Student: The target is a DUF4391 domain-containing protein from Bifidobacterium.

Target sequence: MFVCVRDVPFEGSTREECAFAVRRAIPGRAGHTPIYQVYAGDWQPAGEAQLELAGSTIDELWASLCSQTILGTPEVENLDARIIRHTEIARLESEVDKLTRDHQRVKNPAQRNEIYAKLHKAKAQLAKLREA

Starting minibinder: GARLDAAGLDALARLFEAARRAAPALGLPSDERSEGYRLAQRLIDQLREERGLDVEMTETVVPYPLDDDTVATARIMRITVDASRPDRPFDRRQ

Predicted structure:
Amino acid sequence: MFVCVRDVPFEGSTREECAFAVRRAIPGRAGHTPIYQVYAGDWQPAGEAQLELAGSTIDELWASLCSQTILGTPEVENLDARIIRHTEIARLESEVDKLTRDHQRVKNPAQRNEIYAKLHKAKAQLAKLREA
Amino acid sequence: GARLDAAGLDALARLFEAARRAAPALGLPSDERSEGYRLAQRLIDQLREERGLDVEMTETVVPYPLDDDTVATARIMRITVDASRPDRPFDRRQ
Repeated sequence: MFVCVRDVPFEGSTREECAFAVRRAIPGRAGHTPIYQVYAGDWQPAGEAQLELAGSTIDELWASLCSQTILGTPEVENLDARIIRHTEIARLESEVDKLTRDHQRVKNPAQRNEIYAKLHKAKAQLAKLREA
Repeated sequence: GARLDAAGLDALARLFEAARRAAPALGLPSDERSEGYRLAQRLIDQLREERGLDVEMTETVVPYPLDDDTVATARIMRITVDASRPDRPFDRRQ
């Protein structure tokens, strides 16, 4: 587990912020090695940052720390599915932002229509994930 | 709250991977005045005292992109637990 600390400008001075990060294996396809990825939480004022120790086994404790880091809650039910959903939402939000900028810049009518179709699809998928 | 963007996540991932390969800590000066350091130390103390875990901490200082024009310095404290059986139940006596 990682505790990341930075100094940021705040009200004419600096304030310490921290974020938590974890390296977690996501289940791969059958017969394939699990994929390790780094998941980071939001930067927050260091004085407000907290982690709760929950669970009765090392695996439960680790799952809870991962959930707190990634999802902001100590709850571990369906954790990998919730992480995958959370990560996909973030990816789609970034994709929507990029496609919106591309649609504003591109002038060719055929290319604008193609970008718009991709944007509409990404927004629809994002709405479905946010509802689940 | 400020969020890590895609570039920040990539930088953090490369940093964690380099720190994992490079272990041990760089031997940085005391950070006891840091709220983040005190938080990490409290977490380690709780893991040791409440759960009886063997815990190590290493620290690295790296450049971290804050935005397009600004590069900040980040301190990374890696907390690792030495457990032979990750699924072993804790002894929760008293």

Tutor: All structures and binding effects here are predictions, not experimental findings.

Student: The first trial changes the binder by E17→K, L47→E and D87→E. Its second-helix L47 rests against target L53, E17 grazes target R23, and D87 has no stable partner. Better or worse?

Tutor: Far worse in predicted binding, with no reliable bound arrangement. Putting a charge against a leucine may be costly, but the changes aren't separated. The starting design remains the parent, the best so far on which each trial builds.

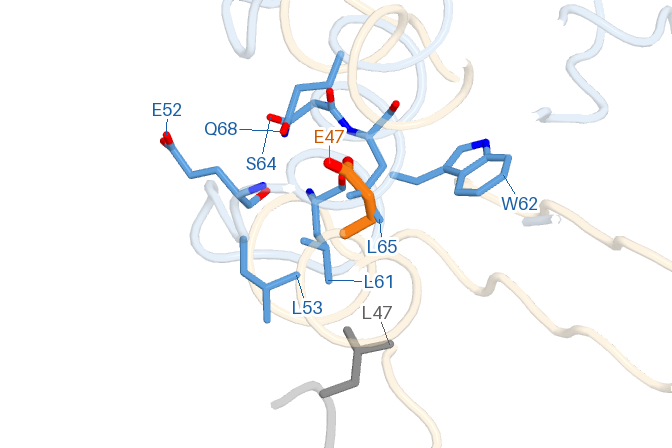
L47→E overlaid on the parent's pose near target L53, L61 and L65, with the old side chain gray, the new orange and target residues blue. The close-ups each come from a single predicted structure, whose polar contacts are dashed; some don't hold up in repeat predictions, and the text doesn't count them.

Student: Evaluate L12→W and E17→W in the first helix, where L12 touches target C4 and E17 skims target R23.

Tutor: No discernible effect on predicted affinity, so the parent stays. Neither tryptophan finds a lasting partner, and binder Y64 loses target W43. Extra bulk apparently adds no useful contact here.

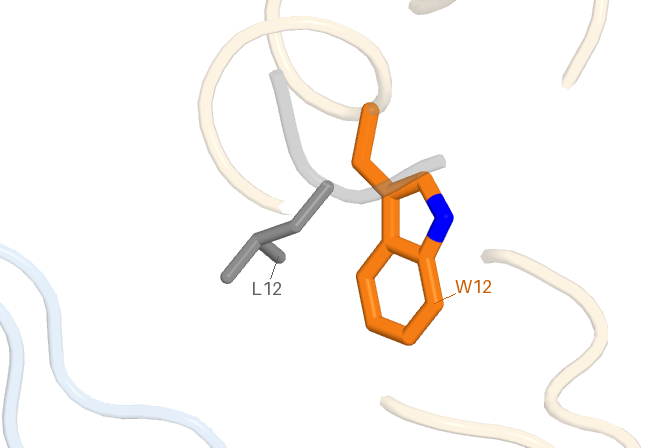
L12→W, with the parent overlaid on the new pose and no target residue close enough to draw.

Student: How do F16→L and R20→K look? In that helix, F16 nestles among target F2, C4, A21 and V38, while R20 sits near the like-charged target R23.

Tutor: Unremarkable, with modelled binding about the same, and neither is kept. Leucine retains target F2 and V38, and lysine leaves the charge mismatch in place. A smaller hydrophobic side chain seems adequate at 16.

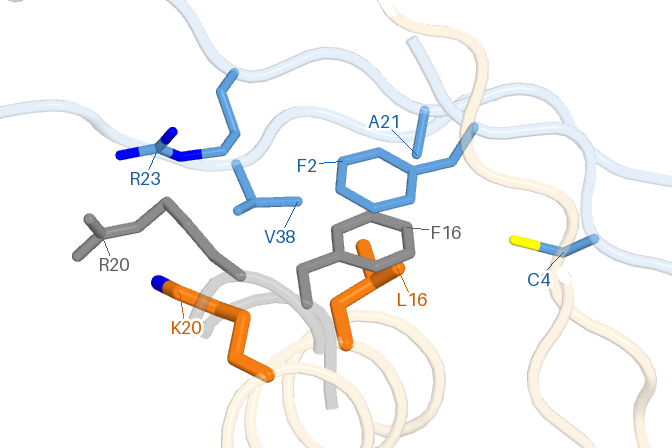
F16→L and R20→K beside target F2, C4, A21, R23 and V38.

Student: Would you order L66→V, A74→R and F90→H? Strand residue L66 brushes target R6, V8 and P9, A74 brushes target V5, and loop residue F90 lies against target S56, T57 and I58.

Tutor: No, predicted binding drops. The binder shifts, H90 has no stable contact, and R74 reaches target W43 but also approaches target R6. Repulsion between the arginines may contribute.

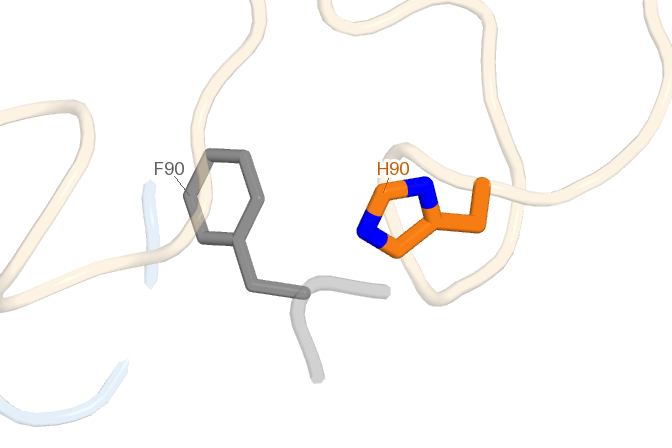
F90→H, with the parent overlaid on the new pose and no target residue within drawing range.

Student: What is the effect of R51→Q, R75→H and I79→W? Helical R51 hydrogen-bonds to the backbone of target L53 and G55. Strand residues R75 and I79 pair backbone to backbone with target V5 and M1.

Tutor: Computed affinity decreases sharply, so the parent stands. No convincing complex emerges. Glutamine may fall short of arginine's reach, or tryptophan may crowd the paired strands.

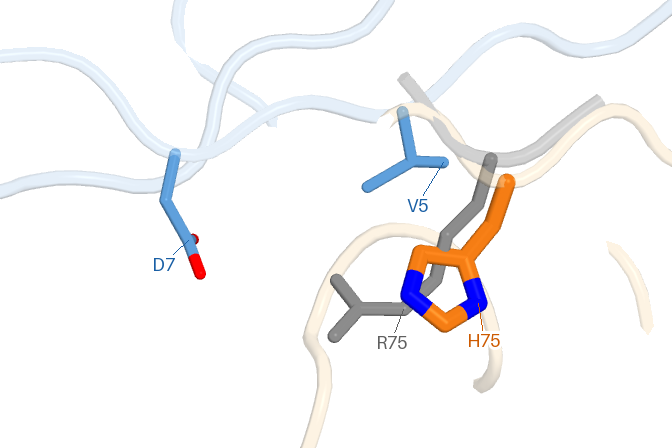
R75→H near target V5 and D7.

Student: How about F16→Y, E35→P and M77→H? F16 occupies the patch around target V38. E35, in the second helix, touches target A46 and hydrogen-bonds to target E16 and G47. Strand residue M77 pairs with target V3 and leans on V3 and V5.

Tutor: Predicted binding is essentially unchanged, and none carries forward. Y16 keeps target A21 and V38, P35 meets target E16 and A46, and H77 keeps only the backbone bond. Methionine's packing may be dispensable.

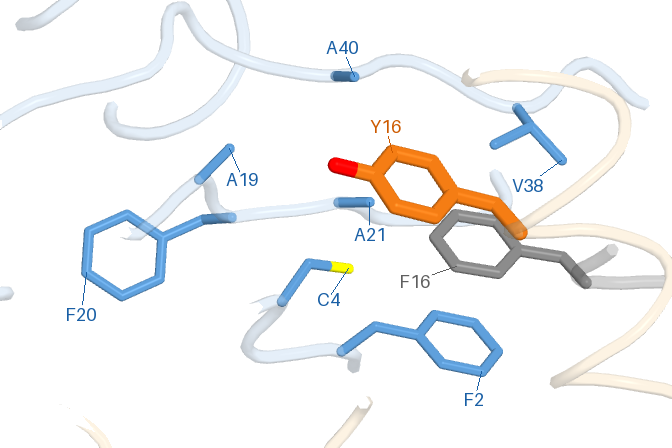
F16→Y among target F2, C4, A21 and V38.

Student: Is G36→D with M77→I and F90→Y better or worse? Helical G36 bonds through its backbone to target E16, M77 covers target V3 and V5, and F90 meets target S56 through I58.

Tutor: Much worse in the prediction, so we keep the parent. The binder has no dependable placement. Aspartate beside target E16 could bring both crowding and repulsion, though the other changes may share the blame.

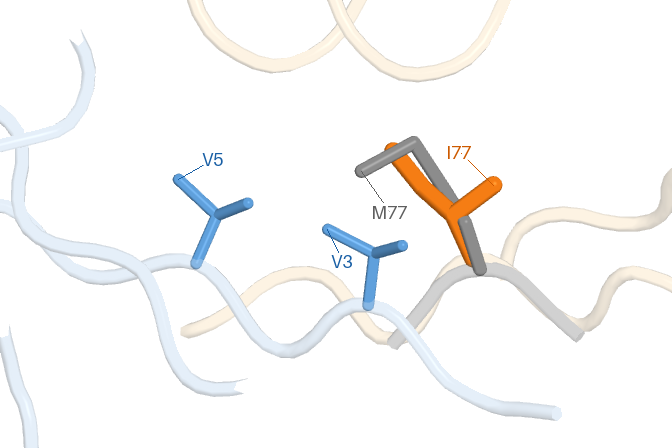
M77→I beside target V3 and V5.

Student: Evaluate L39→Y and Q46→I in the second helix. L39 contacts target F20 and A49, and Q46 contacts target L53.

Tutor: Predicted affinity decreases, and both are dropped. Y39 keeps target F20, trades A49 for Q50 and bonds to the backbone of target L51, while I46 still meets target L53. Binder F16 loses target C4, but the contacts don't clearly explain the decline.

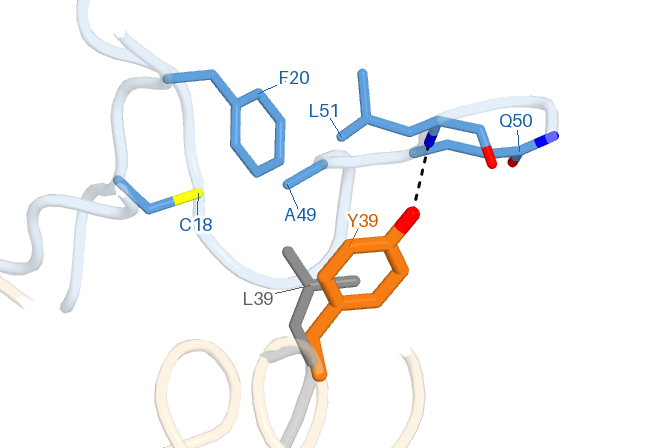
L39→Y with target F20, A49, Q50 and L51.

Student: How do the helix changes A13→V and L47→Y look? A13 just reaches target V38, and L47 sits on target L53.

Tutor: Poor; modelled binding deteriorates, so the parent stays. Y47 reaches target L53, L61 and L65, but V13 has no firm contact, and the binder shifts, losing interactions with target V3, C4 and W43. Fitting larger side chains may disturb the rest of the interface.

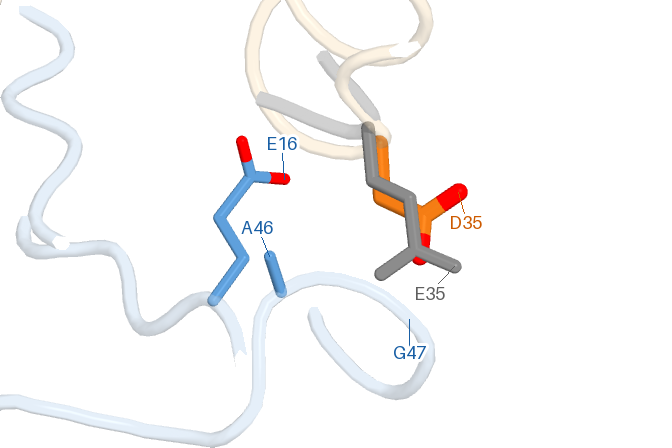
L47→Y among target M1, L53, L61 and L65.

Student: Do R20→Y and E35→D beat the parent? R20 lies near target R23 and E35 near target E16, each facing its own charge.

Tutor: They are predicted to bind about the same, and aren't kept. Y20 settles against target F2 and R23, removing that mismatch, while D35 preserves the acidic one. The binder also shifts and its A40 leaves target V3, perhaps offsetting any gain.

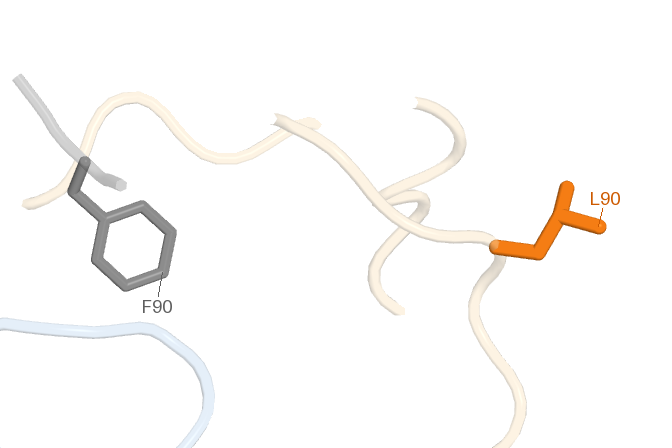
E35→D beside target E16, A46 and G47.

Student: Assess Y64→L, A74→V and F90→L. In the first strand, Y64 touches target R6 and W43, hydrogen-bonding to the latter. A74 skims target V5, and F90 covers target S56 through I58.

Tutor: No discernible effect on computed affinity, so the parent holds. Neither leucine makes a lasting contact, while V74 meets target C4 and W43. Either valine compensates, or those aromatic rings matter less than they appear to.

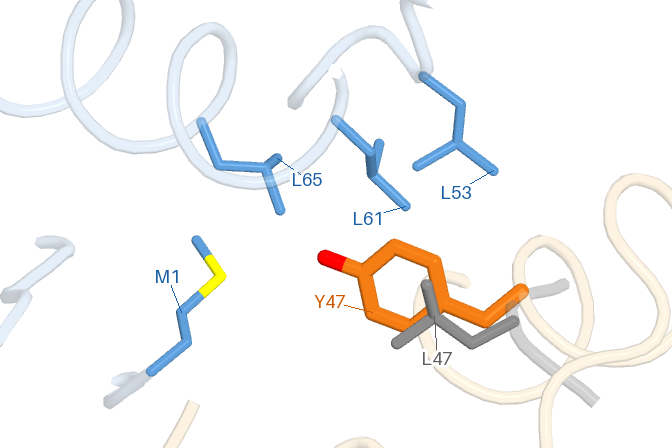
F90→L, with the parent overlaid on the new pose and no target residue near enough to show.

Student: How about L4→A, E35→L and R78→T? Loop residue L4 touches target W43, E35 meets target E16, A46 and G47, and strand residue R78 lies on target F2.

Tutor: Unremarkable; expected binding is level, and the parent remains. The binder shifts and its A4 only grazes target F2, but L35 keeps target A46 and the backbone bond to E16, and T78 keeps target F2. Position 35 may tolerate variety because that bond needs no particular side chain.

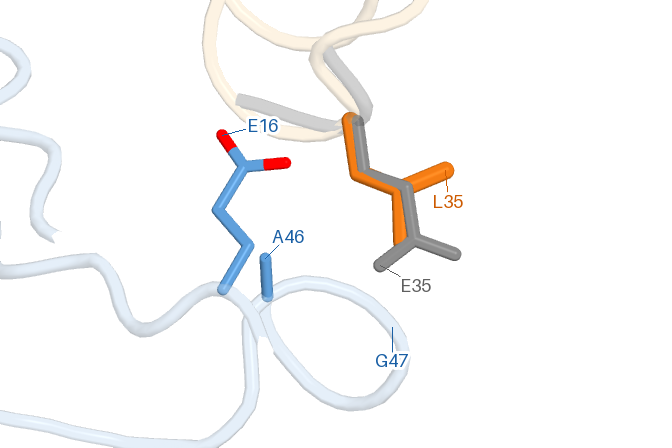
E35→L near target E16, A46 and G47.

Student: Would you order Q46→H, L47→K and I79→M? Q46 and L47 both touch target L53, and I79 pairs with target M1.

Tutor: No, predicted binding falls steeply, and no trustworthy arrangement appears. Glutamate, tyrosine and now lysine at 47 all occur in losing variants. That suggests a preference for a moderately sized hydrophobic residue, though none is tested alone.

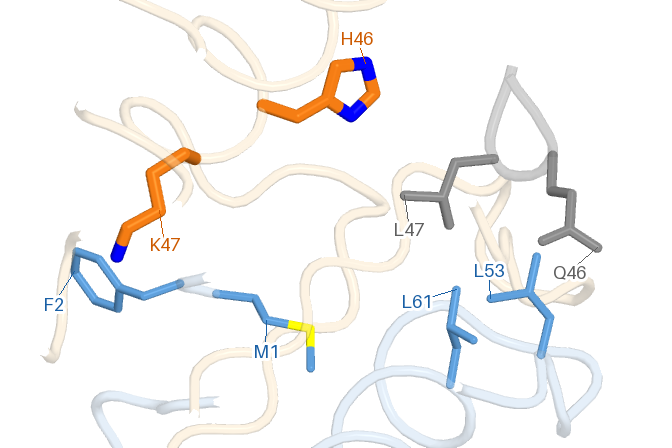
L47→K and Q46→H overlaid on the parent's pose near target M1, F2, L53 and L61.

Student: Evaluate L4→I and L12→M, where the leucines contact target W43 and C4 respectively.

Tutor: No discernible change in modelled affinity, so neither is adopted. I4 keeps target W43, and M12 moves to target A40. Similar hydrophobic residues seem interchangeable here.

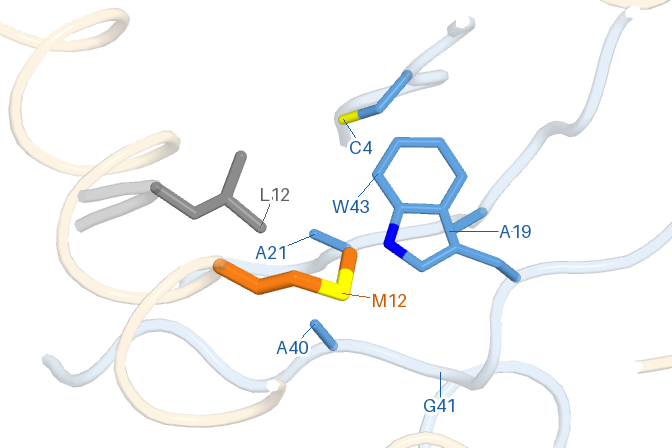
L12→M near target C4, A40 and W43.

Student: How do A13→N and L39→A look? A13 brushes target V38, and L39 rests on target F20 and A49.

Tutor: Predicted binding is about level, leaving the parent in place. N13 meets target V38, while A39 makes only glancing contacts. Binder R42 gains a bond to the backbone of target A49, and binder E50 touches target L53, which may compensate.

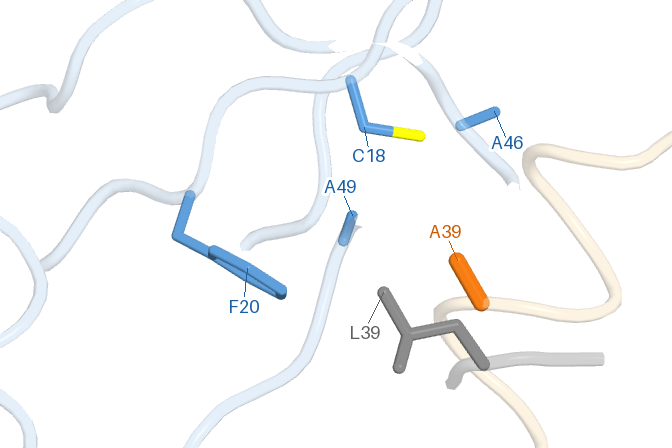
L39→A with target C18, F20, A46 and A49.

Student: Better or worse with F16→L, M77→R and R88→L? F16 fills the patch around target C4 and V38, M77 covers target V3 and V5, and loop residue R88 has no regular partner.

Tutor: Worse; predicted binding drops, and they are discarded. L16 touches only target F2, R77 keeps just its backbone bond, and L88 finds no partner. Since F16→L was tolerated earlier, I suspect arginine beside the target's valines, or the loss of binder R88.

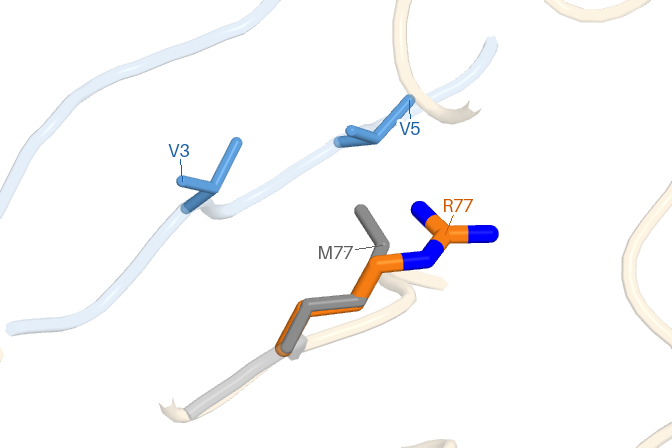
M77→R beside target V3 and V5.

Student: Assess I76→V and M77→H in the second strand. I76 touches target F2 and C4, and M77 touches target V3 and V5.

Tutor: Predicted affinity increases, and this becomes the parent. V76 keeps the same partners, and H77 keeps only the backbone bond to target V3. Binder A6, L12 and R75 gain packing on target S94, W43 and V5 respectively, while binder Y64 loses W43. M77→H appeared in a neutral trial, so valine or the combination may seat the strand better, but neither change is isolated.

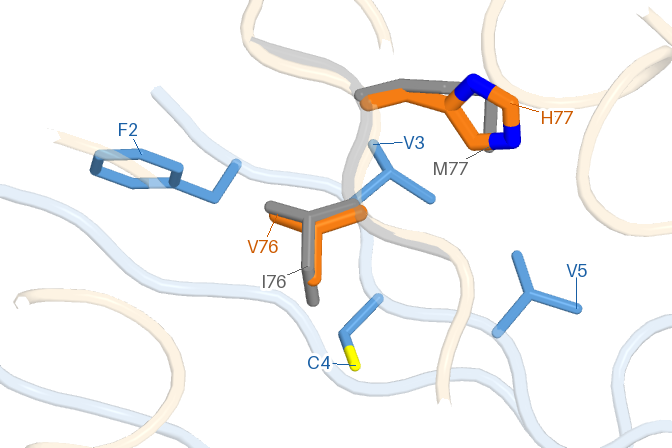
I76→V and M77→H along target F2, V3, C4 and V5.

Student: How about binder L53→A, I79→A and R93→Y? The binder's loop residue L53 rests on target I58, I79 pairs with target M1, and R93, in the tail, grazes target D59.

Tutor: Very poor; computed binding deteriorates greatly, so the parent is unchanged. There is no credible complex to inspect, but the alanines may remove hydrophobic support for the interface or the fold. Every replacement of I79 accompanies a large predicted loss, always alongside other changes.

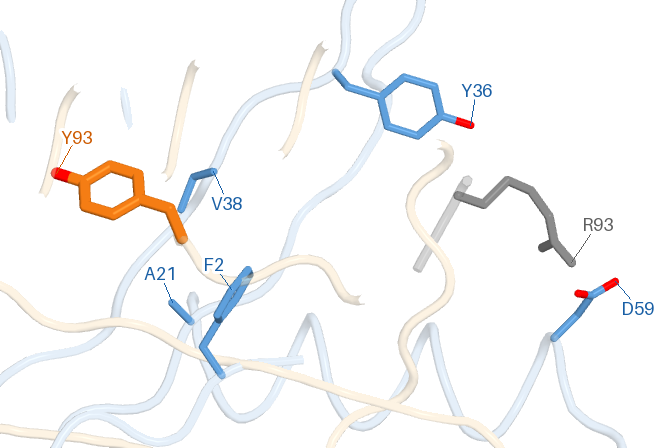
R93→Y overlaid on the parent's pose with target F2, A21, Y36, V38 and D59.

Student: Is F16→L with E50→M and Q94→D better or worse? In this parent, F16 touches target F2, C4, A21, V38 and A40, helical E50 skims target L53, and terminal Q94 lies on target W62.

Tutor: Better; predicted binding improves, and all are kept. L16 holds target C4 and V38, while M50 has no stable partner. D94 makes backbone bonds with target M1 and R23 and a salt bridge with that arginine. Binder R88 also gains a salt bridge with target D59. Anchoring the tail is a plausible reason, although D94 isn't tested alone.

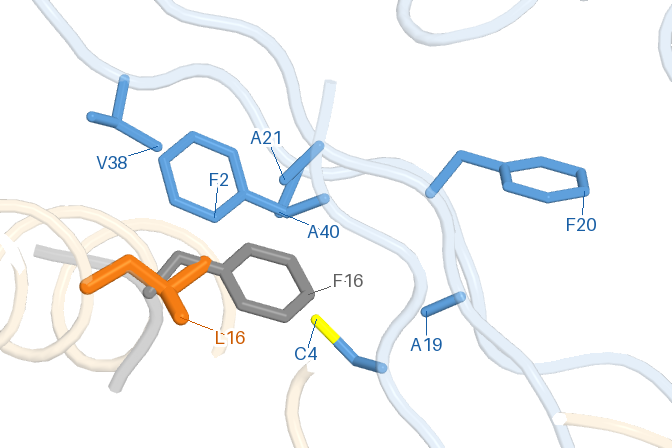
F16→L among target F2, C4, A21, V38 and A40.

Student: Which design is best overall?

Tutor: That one, carrying F16→L, E50→M, I76→V, M77→H and Q94→D. It is predicted to bind far better than the start, with a confidently modelled interface.

Final sequence: GARLDAAGLDALARLLEAARRAAPALGLPSDERSEGYRLAQRLIDQLREMRGLDVEMTETVVPYPLDDDTVATARVHRITVDASRPDRPFDRRD

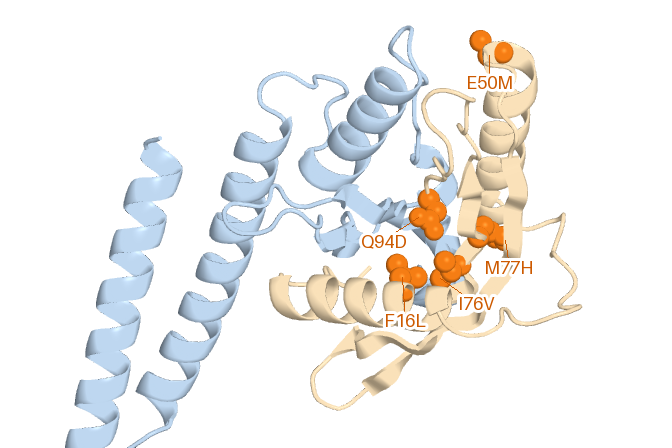
The final complex, with the target pale blue, the binder pale orange and side chains that differ from the start as orange spheres.

Student: What does this target want from a binder?

Tutor: The predictions favor a strand whose backbone at 75, 77 and 79 pairs with target V5, V3 and M1, with valine at 76 against target F2 and C4, histidine acceptable at 77, and isoleucine retained at 79. The helices supply moderate hydrophobic side chains, with L16 on target C4 and V38 and L47 on target L53, while binder G36 bonds to target E16 and binder R51 to the target's backbone. The best design adds complementary charges, pairing its D94 with target R23 and its R88 and R93 with target D59.

Binder positions 4, 12, 20 and 35 appear tolerant. The predictions argue against charge or a large ring at 47, aspartate at 36, arginine at 74 or 77, and replacing I79, though each warning comes from changes made together. Extra contacts alone, as with tyrosine at 39 or 47, don't ensure better predicted binding.